Antibody Fv design against the UPF0235 protein THC_0056

An arginine in a loop near the amino terminus marks the site on THC_0056, a UPF0235 protein from Thermodesulfobacteriota, that the starting antibody Fv addresses. A neighboring strand and helix complete the surface. All structures and binding effects described here are computed estimates, and only experiment could confirm them.

Target sequence: MLLKVKVKPSSGRDEILVFKEPDYMEISLRAKPENNEANLALCKFLARVFEKSVDAIKIIQGKTSKRKVLSIEGLTEAELKERFSR

Starting Fv: VH: QVQLQESGAELMKPGASVKLSCKTSGYIFTVYYMEWLKQRPGHGLEWVGEIDVYNGYTKYNEKFKGRATFTADTSSNMAYMQLSSLTTEDSAIYYCARWVLYGLLAMDYWGQGTSVTVSS VL: DIVMTQSPSSLSVSAGEKVTLSCKSSQSLYNSDNKRNKLAWYQQKPGQAPKLLIYGASRRQSGVPDRFTGSGSGTDFTLTISSVQAEDLAVYYCQNYYSSTYTFGAGTKLELK

Predicted starting complex, target first:
Amino acid sequence: MLLKVKVKPSSGRDEILVFKEPDYMEISLRAKPENNEANLALCKFLARVFEKSVDAIKIIQGKTSKRKVLSIEGLTEAELKERFSR
Amino acid sequence: QVQLQESGAELMKPGASVKLSCKTSGYIFTVYYMEWLKQRPGHGLEWVGEIDVYNGYTKYNEKFKGRATFTADTSSNMAYMQLSSLTTEDSAIYYCARWVLYGLLAMDYWGQGTSVTVSS
Amino acid sequence: DIVMTQSPSSLSVSAGEKVTLSCKSSQSLYNSDNKRNKLAWYQQKPGQAPKLLIYGASRRQSGVPDRFTGSGSGTDFTLTISSVQAEDLAVYYCQNYYSSTYTFGAGTKLELK
Repeated sequence: MLLKVKVKPSSGRDEILVFKEPDYMEISLRAKPENNEANLALCKFLARVFEKSVDAIKIIQGKTSKRKVLSIEGLTEAELKERFSR
Repeated sequence: QVQLQESGAELMKPGASVKLSCKTSGYIFTVYYMEWLKQRPGHGLEWVGEIDVYNGYTKYNEKFKGRATFTADTSSNMAYMQLSSLTTEDSAIYYCARWVLYGLLAMDYWGQGTSVTVSS
Repeated sequence: DIVMTQSPSSLSVSAGEKVTLSCKSSQSLYNSDNKRNKLAWYQQKPGQAPKLLIYGASRRQSGVPDRFTGSGSGTDFTLTISSVQAEDLAVYYCQNYYSSTYTFGAGTKLELK
């Protein structure tokens, strides 16, 4: 599926701050947002949250932006709703 | 079935160091922060700090900074807290508790606690 | 650090009575980004570890009886037990998770007459 993400800088935890159905998240990361390190950190974080390999997660839009679109293999909108709409 | 099994009671002398363990099962260890808490008899709960068990990021309550050290071993699903330079004020029950990465929940499962007694 | 103040410190009631526990924070726990209060309630029975009852000020953890209700916003929070049962004998703690250092109230001890 495609997941829309807004990345926020963090001085604390890496965590999911907001989930809005069906396909939007705001994510806080300690990694600085201006380089490939931040993009890799985002993909690693989502891979561990969704229990996927990092290769299943690809940034398809917004590689240099706080607002990104990611392709996530094997994830569905129904799974997001079940896990995160609480 | 989520379980956090803590190590057994510790009897310590002032100035020593103690290392407590928390063995986890029934969930994916790396999708949670591990929290450590202190409770003295007849006192409330005090947060010692936390570790991201996947990448080793730690945050300590300022009261314990420099004396408390958190580590984790993802191959064995073990979290550890070491507390150095013990005094009688460190006599307490110490808990491990998990916290999910979602930021929307709290500490949902706790270990049974480890009693640490520091006496001359 | 955010100071959490619980009242009363102890309370003695009969089974079946309604109980209201207060928790006040020294600053607002409301997060405008996700529109949630960063406040939890825990129950600790004698000789046991704390157990999560309520998160987000008002959300019941799975398996918690519906007689437990969390309410409030900002700085003022309430845990209500609509009809106290014998197994509800415990100390109840509120916890802030808004700031970078998590803090707990001193607890309210609930006793049965």

Numbering is sequential along each chain. Binder residues are labeled heavy-chain or light-chain, and each step is compared with the template, the best design up to that point.

The first step combines heavy-chain Tyr33Trp/Asp52Tyr with light-chain Tyr55Ile. In the template, these positions respectively contact target Arg13 and the Asp14 backbone, form a salt bridge with target Arg48, and graze target Arg86. The predicted interaction between the target and this variant suffers greatly, and the template stands. No reliable pose emerges, although removing a carboxylate from beside Arg48 is a plausible cost.

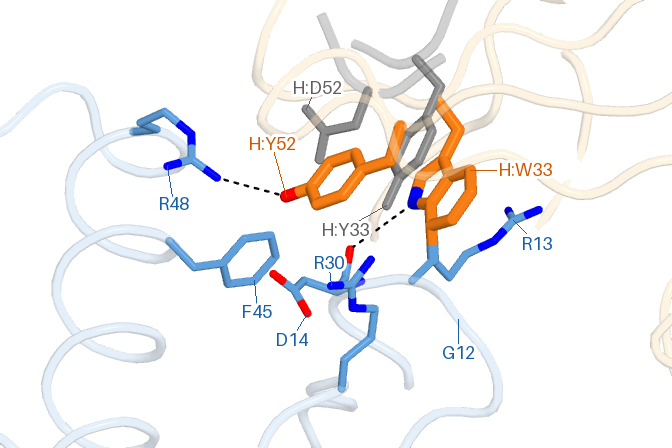
Heavy-chain Tyr33Trp/Asp52Tyr near target Arg13, Asp14 and Arg48, with old side chains in gray, new ones in orange and target residues in blue. Dashes in these pictures mark polar contacts in a single prediction; the text goes by what most predictions agree on, which may be fewer bonds.

Heavy-chain Glu35Asp/Leu101Asp alters a salt-bridge partner of target Arg13 and a CDR-H3 leucine that lies against target Phe45 and Arg48, its backbone bonded to that of Ile16. With these changes, the modelled association seems to deteriorate sharply, and neither is kept. The variant cannot be placed with confidence. The shorter acid may fall short of Arg13, and a charge beside Phe45 would be costly to bury.

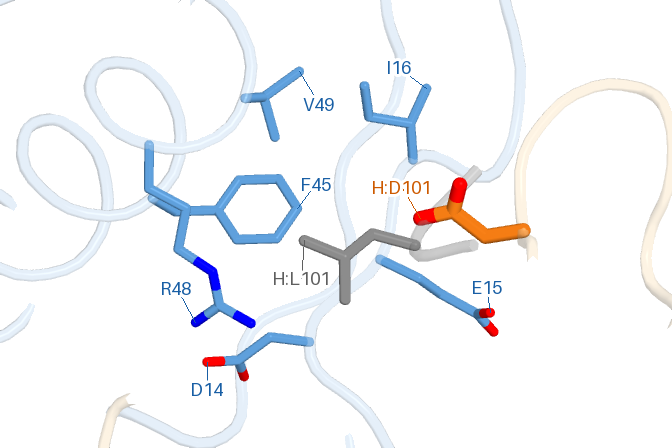
Heavy-chain Leu101Asp, laid onto the template's pose, near target Ile16, Phe45 and Arg48.

Heavy-chain Tyr33Asp/Leu101Phe replaces the same leucine, together with the tyrosine that meets target Arg13 and Asp14. Predicted affinity, with the template as reference, decreases steeply, so the pair is dropped. The binding geometry is uncertain, but an aspartate at position 33 would give up the ring and might be repelled by Asp14.

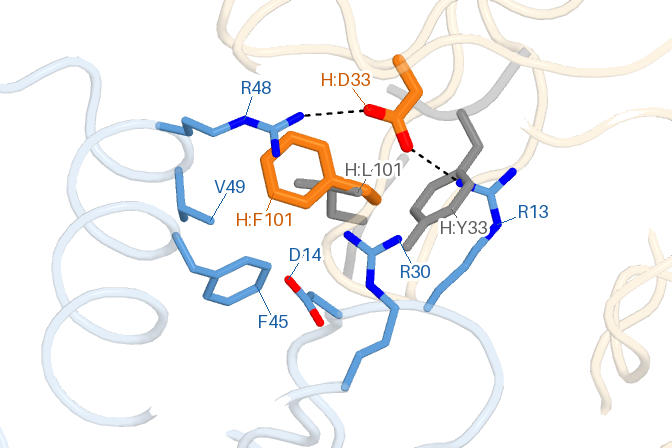
Heavy-chain Tyr33Asp/Leu101Phe near target Arg13, Asp14, Phe45 and Val49.

In heavy-chain Thr30Ala/Asn55Asp/Tyr57Asn, the outgoing threonine hydrogen-bonds through its backbone to target Arg48, the asparagine skims target Asp14, Arg30 and Arg48, and the tyrosine rests on Arg30. The computed interaction suffers, and the template is retained. Without a trustworthy pose, loss of the ring against Arg30 is only one possible explanation.

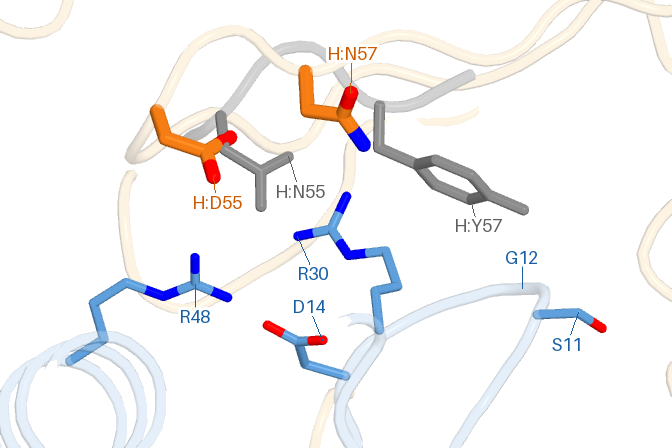
Heavy-chain Asn55Asp/Tyr57Asn near target Asp14, Arg30 and Arg48.

Heavy-chain Val31Ser/Asn55Asp/Leu105Tyr involves three lightly engaged residues. The valine brushes target Arg48, the asparagine again lies near target Arg30, and the leucine has no lasting contact. The predicted association seems to improve greatly, and this variant becomes the template. Heavy-chain Asp55 forms a salt bridge with Arg30, while heavy-chain Tyr105 lies against target Arg86 and hydrogen-bonds to the Arg83 backbone. Heavy-chain Ser31 stays peripheral. The new charge pair and the tyrosine's reach toward the target's carboxyl terminus probably both help, though neither is isolated.

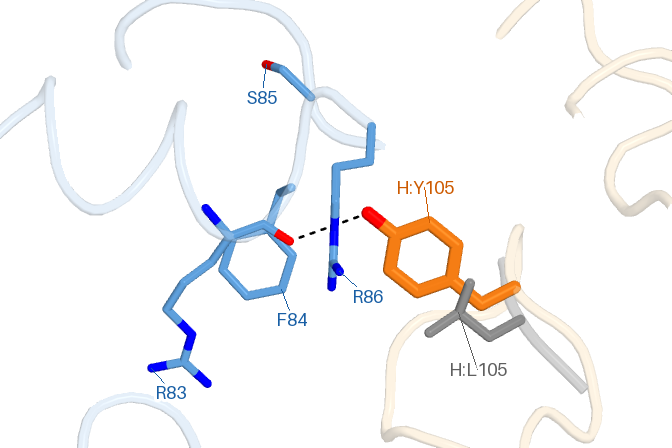
Heavy-chain Leu105Tyr beside target Arg83, Phe84, Ser85 and Arg86.

Heavy-chain Trp99Arg/Leu101Phe exchanges a tryptophan now only grazing target Arg13 and the leucine against target Phe45 and Arg48. Modelled affinity increases, and both changes are carried forward. Heavy-chain Arg99 pairs with target Glu15, despite the like charge of nearby Arg13. Heavy-chain Phe101 loses the backbone bond to target Ile16 but covers Phe45, Arg48 and Val49, a largely nonpolar helix surface that should suit a ring. Its success here suggests that heavy-chain Tyr33Asp was the liability in the earlier pairing.

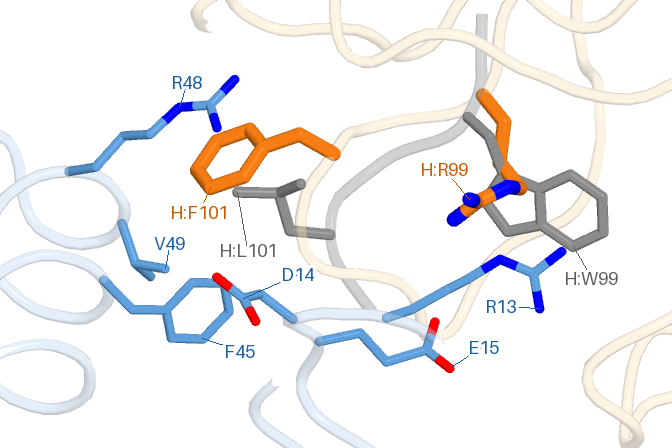
Heavy-chain Trp99Arg/Leu101Phe near target Arg13, Glu15, Phe45, Arg48 and Val49.

Light-chain Asn31Leu alters a CDR-L1 residue that sits against target Val18. The interaction is predicted to suffer, and the asparagine stays. The leucine finds no stable contact, and heavy-chain Tyr102 loses its backbone bond to target Ile16 and its contact with Phe45. Although leucine might seem a natural partner for valine, the smaller polar residue may better support the loop's shape.

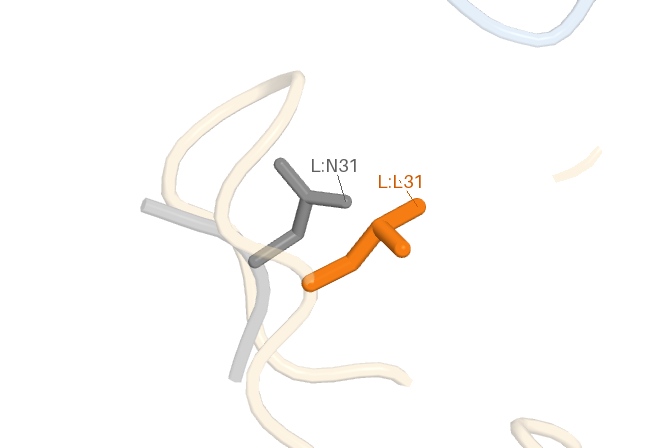
Light-chain Asn31Leu, with the template laid onto the new pose and no target residue near enough to draw.

Heavy-chain Glu50Leu/Asp52Glu changes the CDR-H2 acids that form salt bridges with target Arg13 and Arg48, respectively. The computed association seems to deteriorate severely, leaving the template in place. No dependable pose is obtained. Leucine cannot balance the charge of Arg13, and the longer glutamate may fit poorly against Arg48.

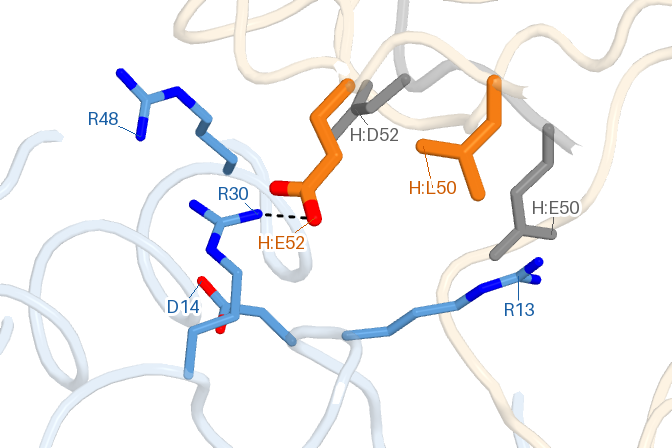
Heavy-chain Glu50Leu/Asp52Glu near target Arg13 and Arg48.

The next step pairs heavy-chain Phe101Leu, at the ring covering target Phe45, Arg48 and Val49, with light-chain Ser99Leu, at the fringe of target Arg13. Expected affinity decreases markedly, and the variant is set aside. Heavy-chain Leu101 reaches the same helix residues and regains its backbone bond to target Ile16, but heavy-chain Tyr102 loses its hold on Ile16's backbone and on Phe45. Light-chain Leu99 remains marginal. The ring may fill the site better, though these contacts hardly explain so large a loss.

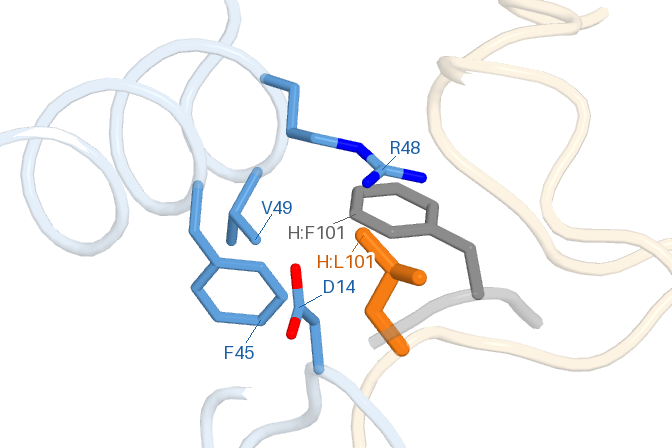
Heavy-chain Phe101Leu against target Phe45, Arg48 and Val49.

Heavy-chain Glu50Trp replaces, on its own, an acid that lies along target Arg13 and pairs with its charge. The modelled interaction suffers, so the glutamate is retained. The tryptophan contacts target Gly12 and Arg13, but the salt bridge disappears, as do the contacts of heavy-chain Lys59 and light-chain Ser100 with Arg13. Aromatic bulk appears to be a poor substitute for charge here.

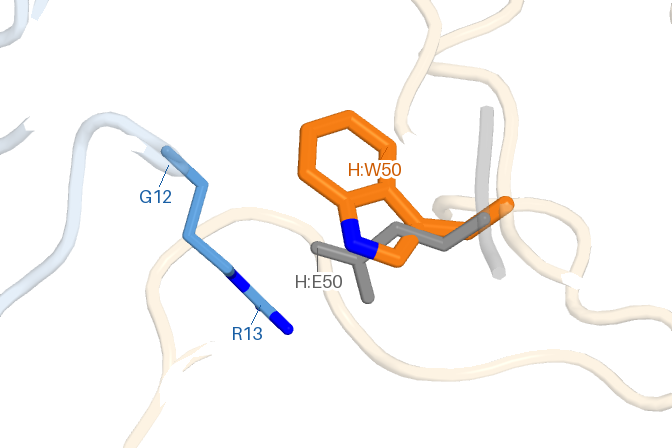
Heavy-chain Glu50Trp beside target Gly12 and Arg13.

Heavy-chain Arg99Tyr/Phe101Gln/Leu104Thr removes the partner of target Glu15, the ring on the target helix, and a leucine touching target Ile16 and Phe84. The predicted association seems to deteriorate greatly, and none is adopted. The pose shifts. Heavy-chain Tyr99 hydrogen-bonds to Glu15, heavy-chain Gln101 leaves the helix for target Asp14, Glu15 and Ile16, and heavy-chain Thr104 makes no persistent contact. The new hydrogen bonds probably cannot repay the lost nonpolar burial.

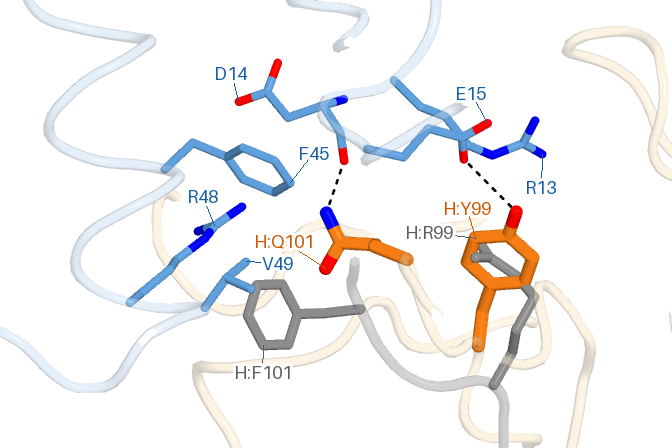
Heavy-chain Arg99Tyr/Phe101Gln near target Asp14, Glu15, Phe45 and Val49.

Heavy-chain Gly103Leu is combined with light-chain Ser100Arg/Tyr102Val. The glycine skirts target Glu15 and Ile16, the serine's backbone hydrogen-bonds to target Arg13, and the tyrosine leans on Arg13. Computed affinity decreases, and the template is unchanged. In an altered pose, heavy-chain Leu103 reaches target Phe84, light-chain Arg100 takes over Glu15 from heavy-chain Arg99, and light-chain Val102 loses contact. Loosening the enclosure around Arg13 may outweigh these additions.

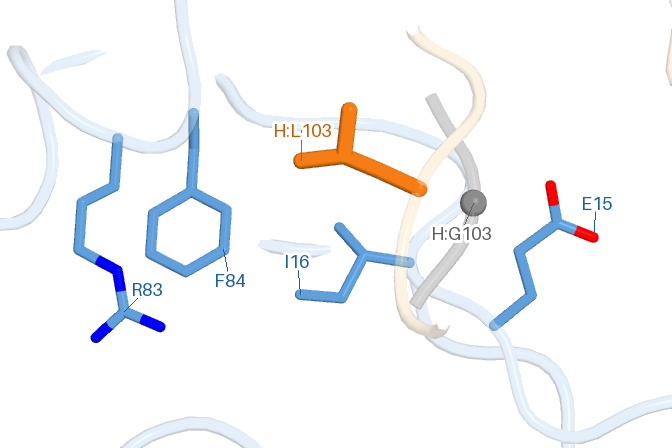
Heavy-chain Gly103Leu near target Glu15, Ile16 and Phe84.

Heavy-chain Leu104Phe with light-chain Tyr55Asn changes the leucine on target Ile16 and Phe84 and a framework tyrosine that now lies against target Arg86. The expected interaction suffers badly, and both are discarded. Heavy-chain Phe104 retains Phe84 but trades Ile16 for target Phe19, light-chain Asn55 scarcely reaches Arg86, and heavy-chain Tyr102 again loses its backbone bond to Ile16. Crowding at the strand and reduced cover of Arg86 could each contribute.

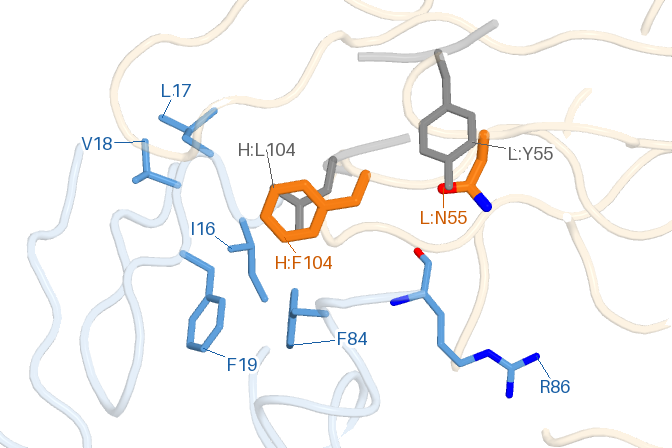
Heavy-chain Leu104Phe and light-chain Tyr55Asn near target Ile16, Phe19, Phe84 and Arg86.

Heavy-chain Tyr102Gly removes a ring set among target Ile16, Phe45 and Phe84, while light-chain Tyr55Phe takes the hydroxyl from the tyrosine beside target Arg86. The modelled association seems to deteriorate sharply, and the template persists. The glycine keeps the backbone bond to Ile16 but none of the side-chain packing. Heavy-chain Leu104 also loses Ile16 and Phe84, and light-chain Phe55 has no consistent contact. An emptied hydrophobic cluster is the likeliest cause, although the hydroxyl may also matter.

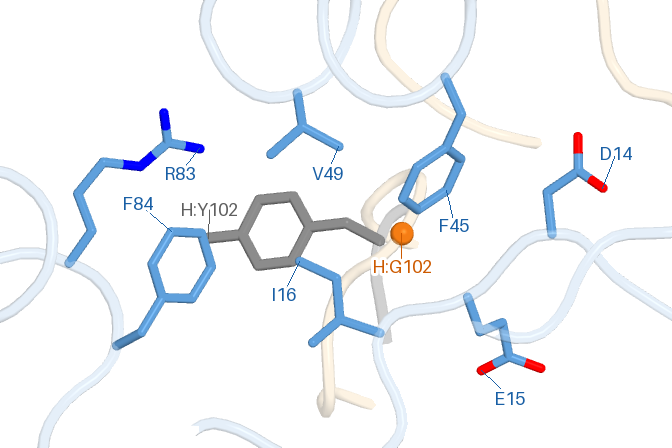
Heavy-chain Tyr102Gly among target Ile16, Phe45 and Phe84.

Light-chain Asp33Gly removes an acid that touches target Val18 and lies close to target Glu26. Predicted affinity increases, and the change is kept. The glycine only brushes target Val18 and Lys20, so relief of repulsion from Glu26 is a reasonable inference. The gain comes even though heavy-chain Arg99 loses its salt bridge with target Glu15, suggesting that this pairing is dispensable.

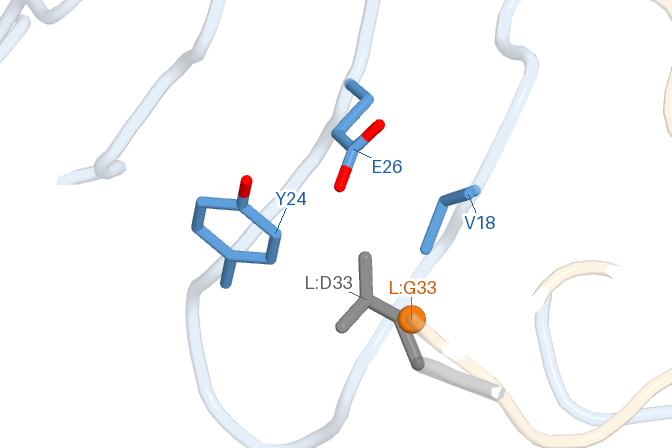
Light-chain Asp33Gly near target Val18, Tyr24 and Glu26.

The best design overall therefore carries heavy-chain Val31Ser/Asn55Asp/Trp99Arg/Leu101Phe/Leu105Tyr and light-chain Asp33Gly. It is predicted to bind far better than the starting Fv, with a confidently modelled interface.

Final Fv: VH: QVQLQESGAELMKPGASVKLSCKTSGYIFTSYYMEWLKQRPGHGLEWVGEIDVYDGYTKYNEKFKGRATFTADTSSNMAYMQLSSLTTEDSAIYYCARRVFYGLYAMDYWGQGTSVTVSS VL: DIVMTQSPSSLSVSAGEKVTLSCKSSQSLYNSGNKRNKLAWYQQKPGQAPKLLIYGASRRQSGVPDRFTGSGSGTDFTLTISSVQAEDLAVYYCQNYYSSTYTFGAGTKLELK

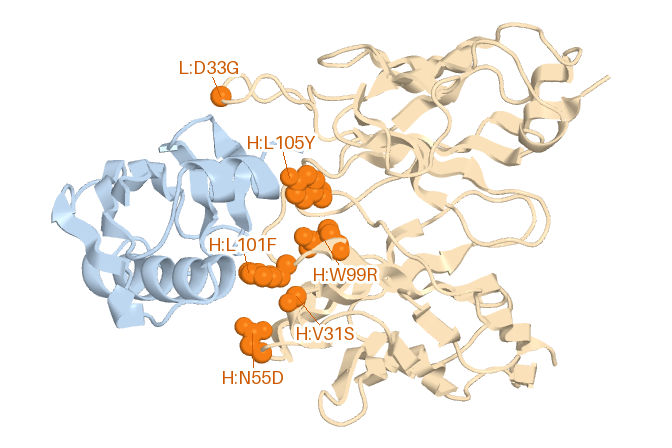
The final complex, with the target in pale blue, the binder in pale orange and side chains that differ from the start as orange spheres.

The predictions favor a binder that fills the target's nonpolar patch and meets the surrounding arginines with acids and tyrosines. Target Ile16, Phe45, Val49 and Phe84 are best served by aromatic rings at heavy-chain 101 and 102 and leucine at heavy-chain 104, with a backbone hydrogen bond to Ile16. Target Arg13, Arg48 and Arg30 pair with heavy-chain Glu50, Asp52 and Asp55, respectively, while light-chain Tyr102 flanks Arg13 and heavy-chain Tyr57 flanks Arg30. Target Arg86 is covered by heavy-chain Tyr105 and light-chain Tyr55.

Single changes give the firmest evidence, favoring glutamate over tryptophan at heavy-chain 50, asparagine over leucine at light-chain 31, and glycine over an acid at light-chain 33, near target Glu26. Less directly, the combined changes argue against polar or tiny side chains on the nonpolar patch, an acid at heavy-chain 33, and loss of the tyrosines that flank the target's arginines.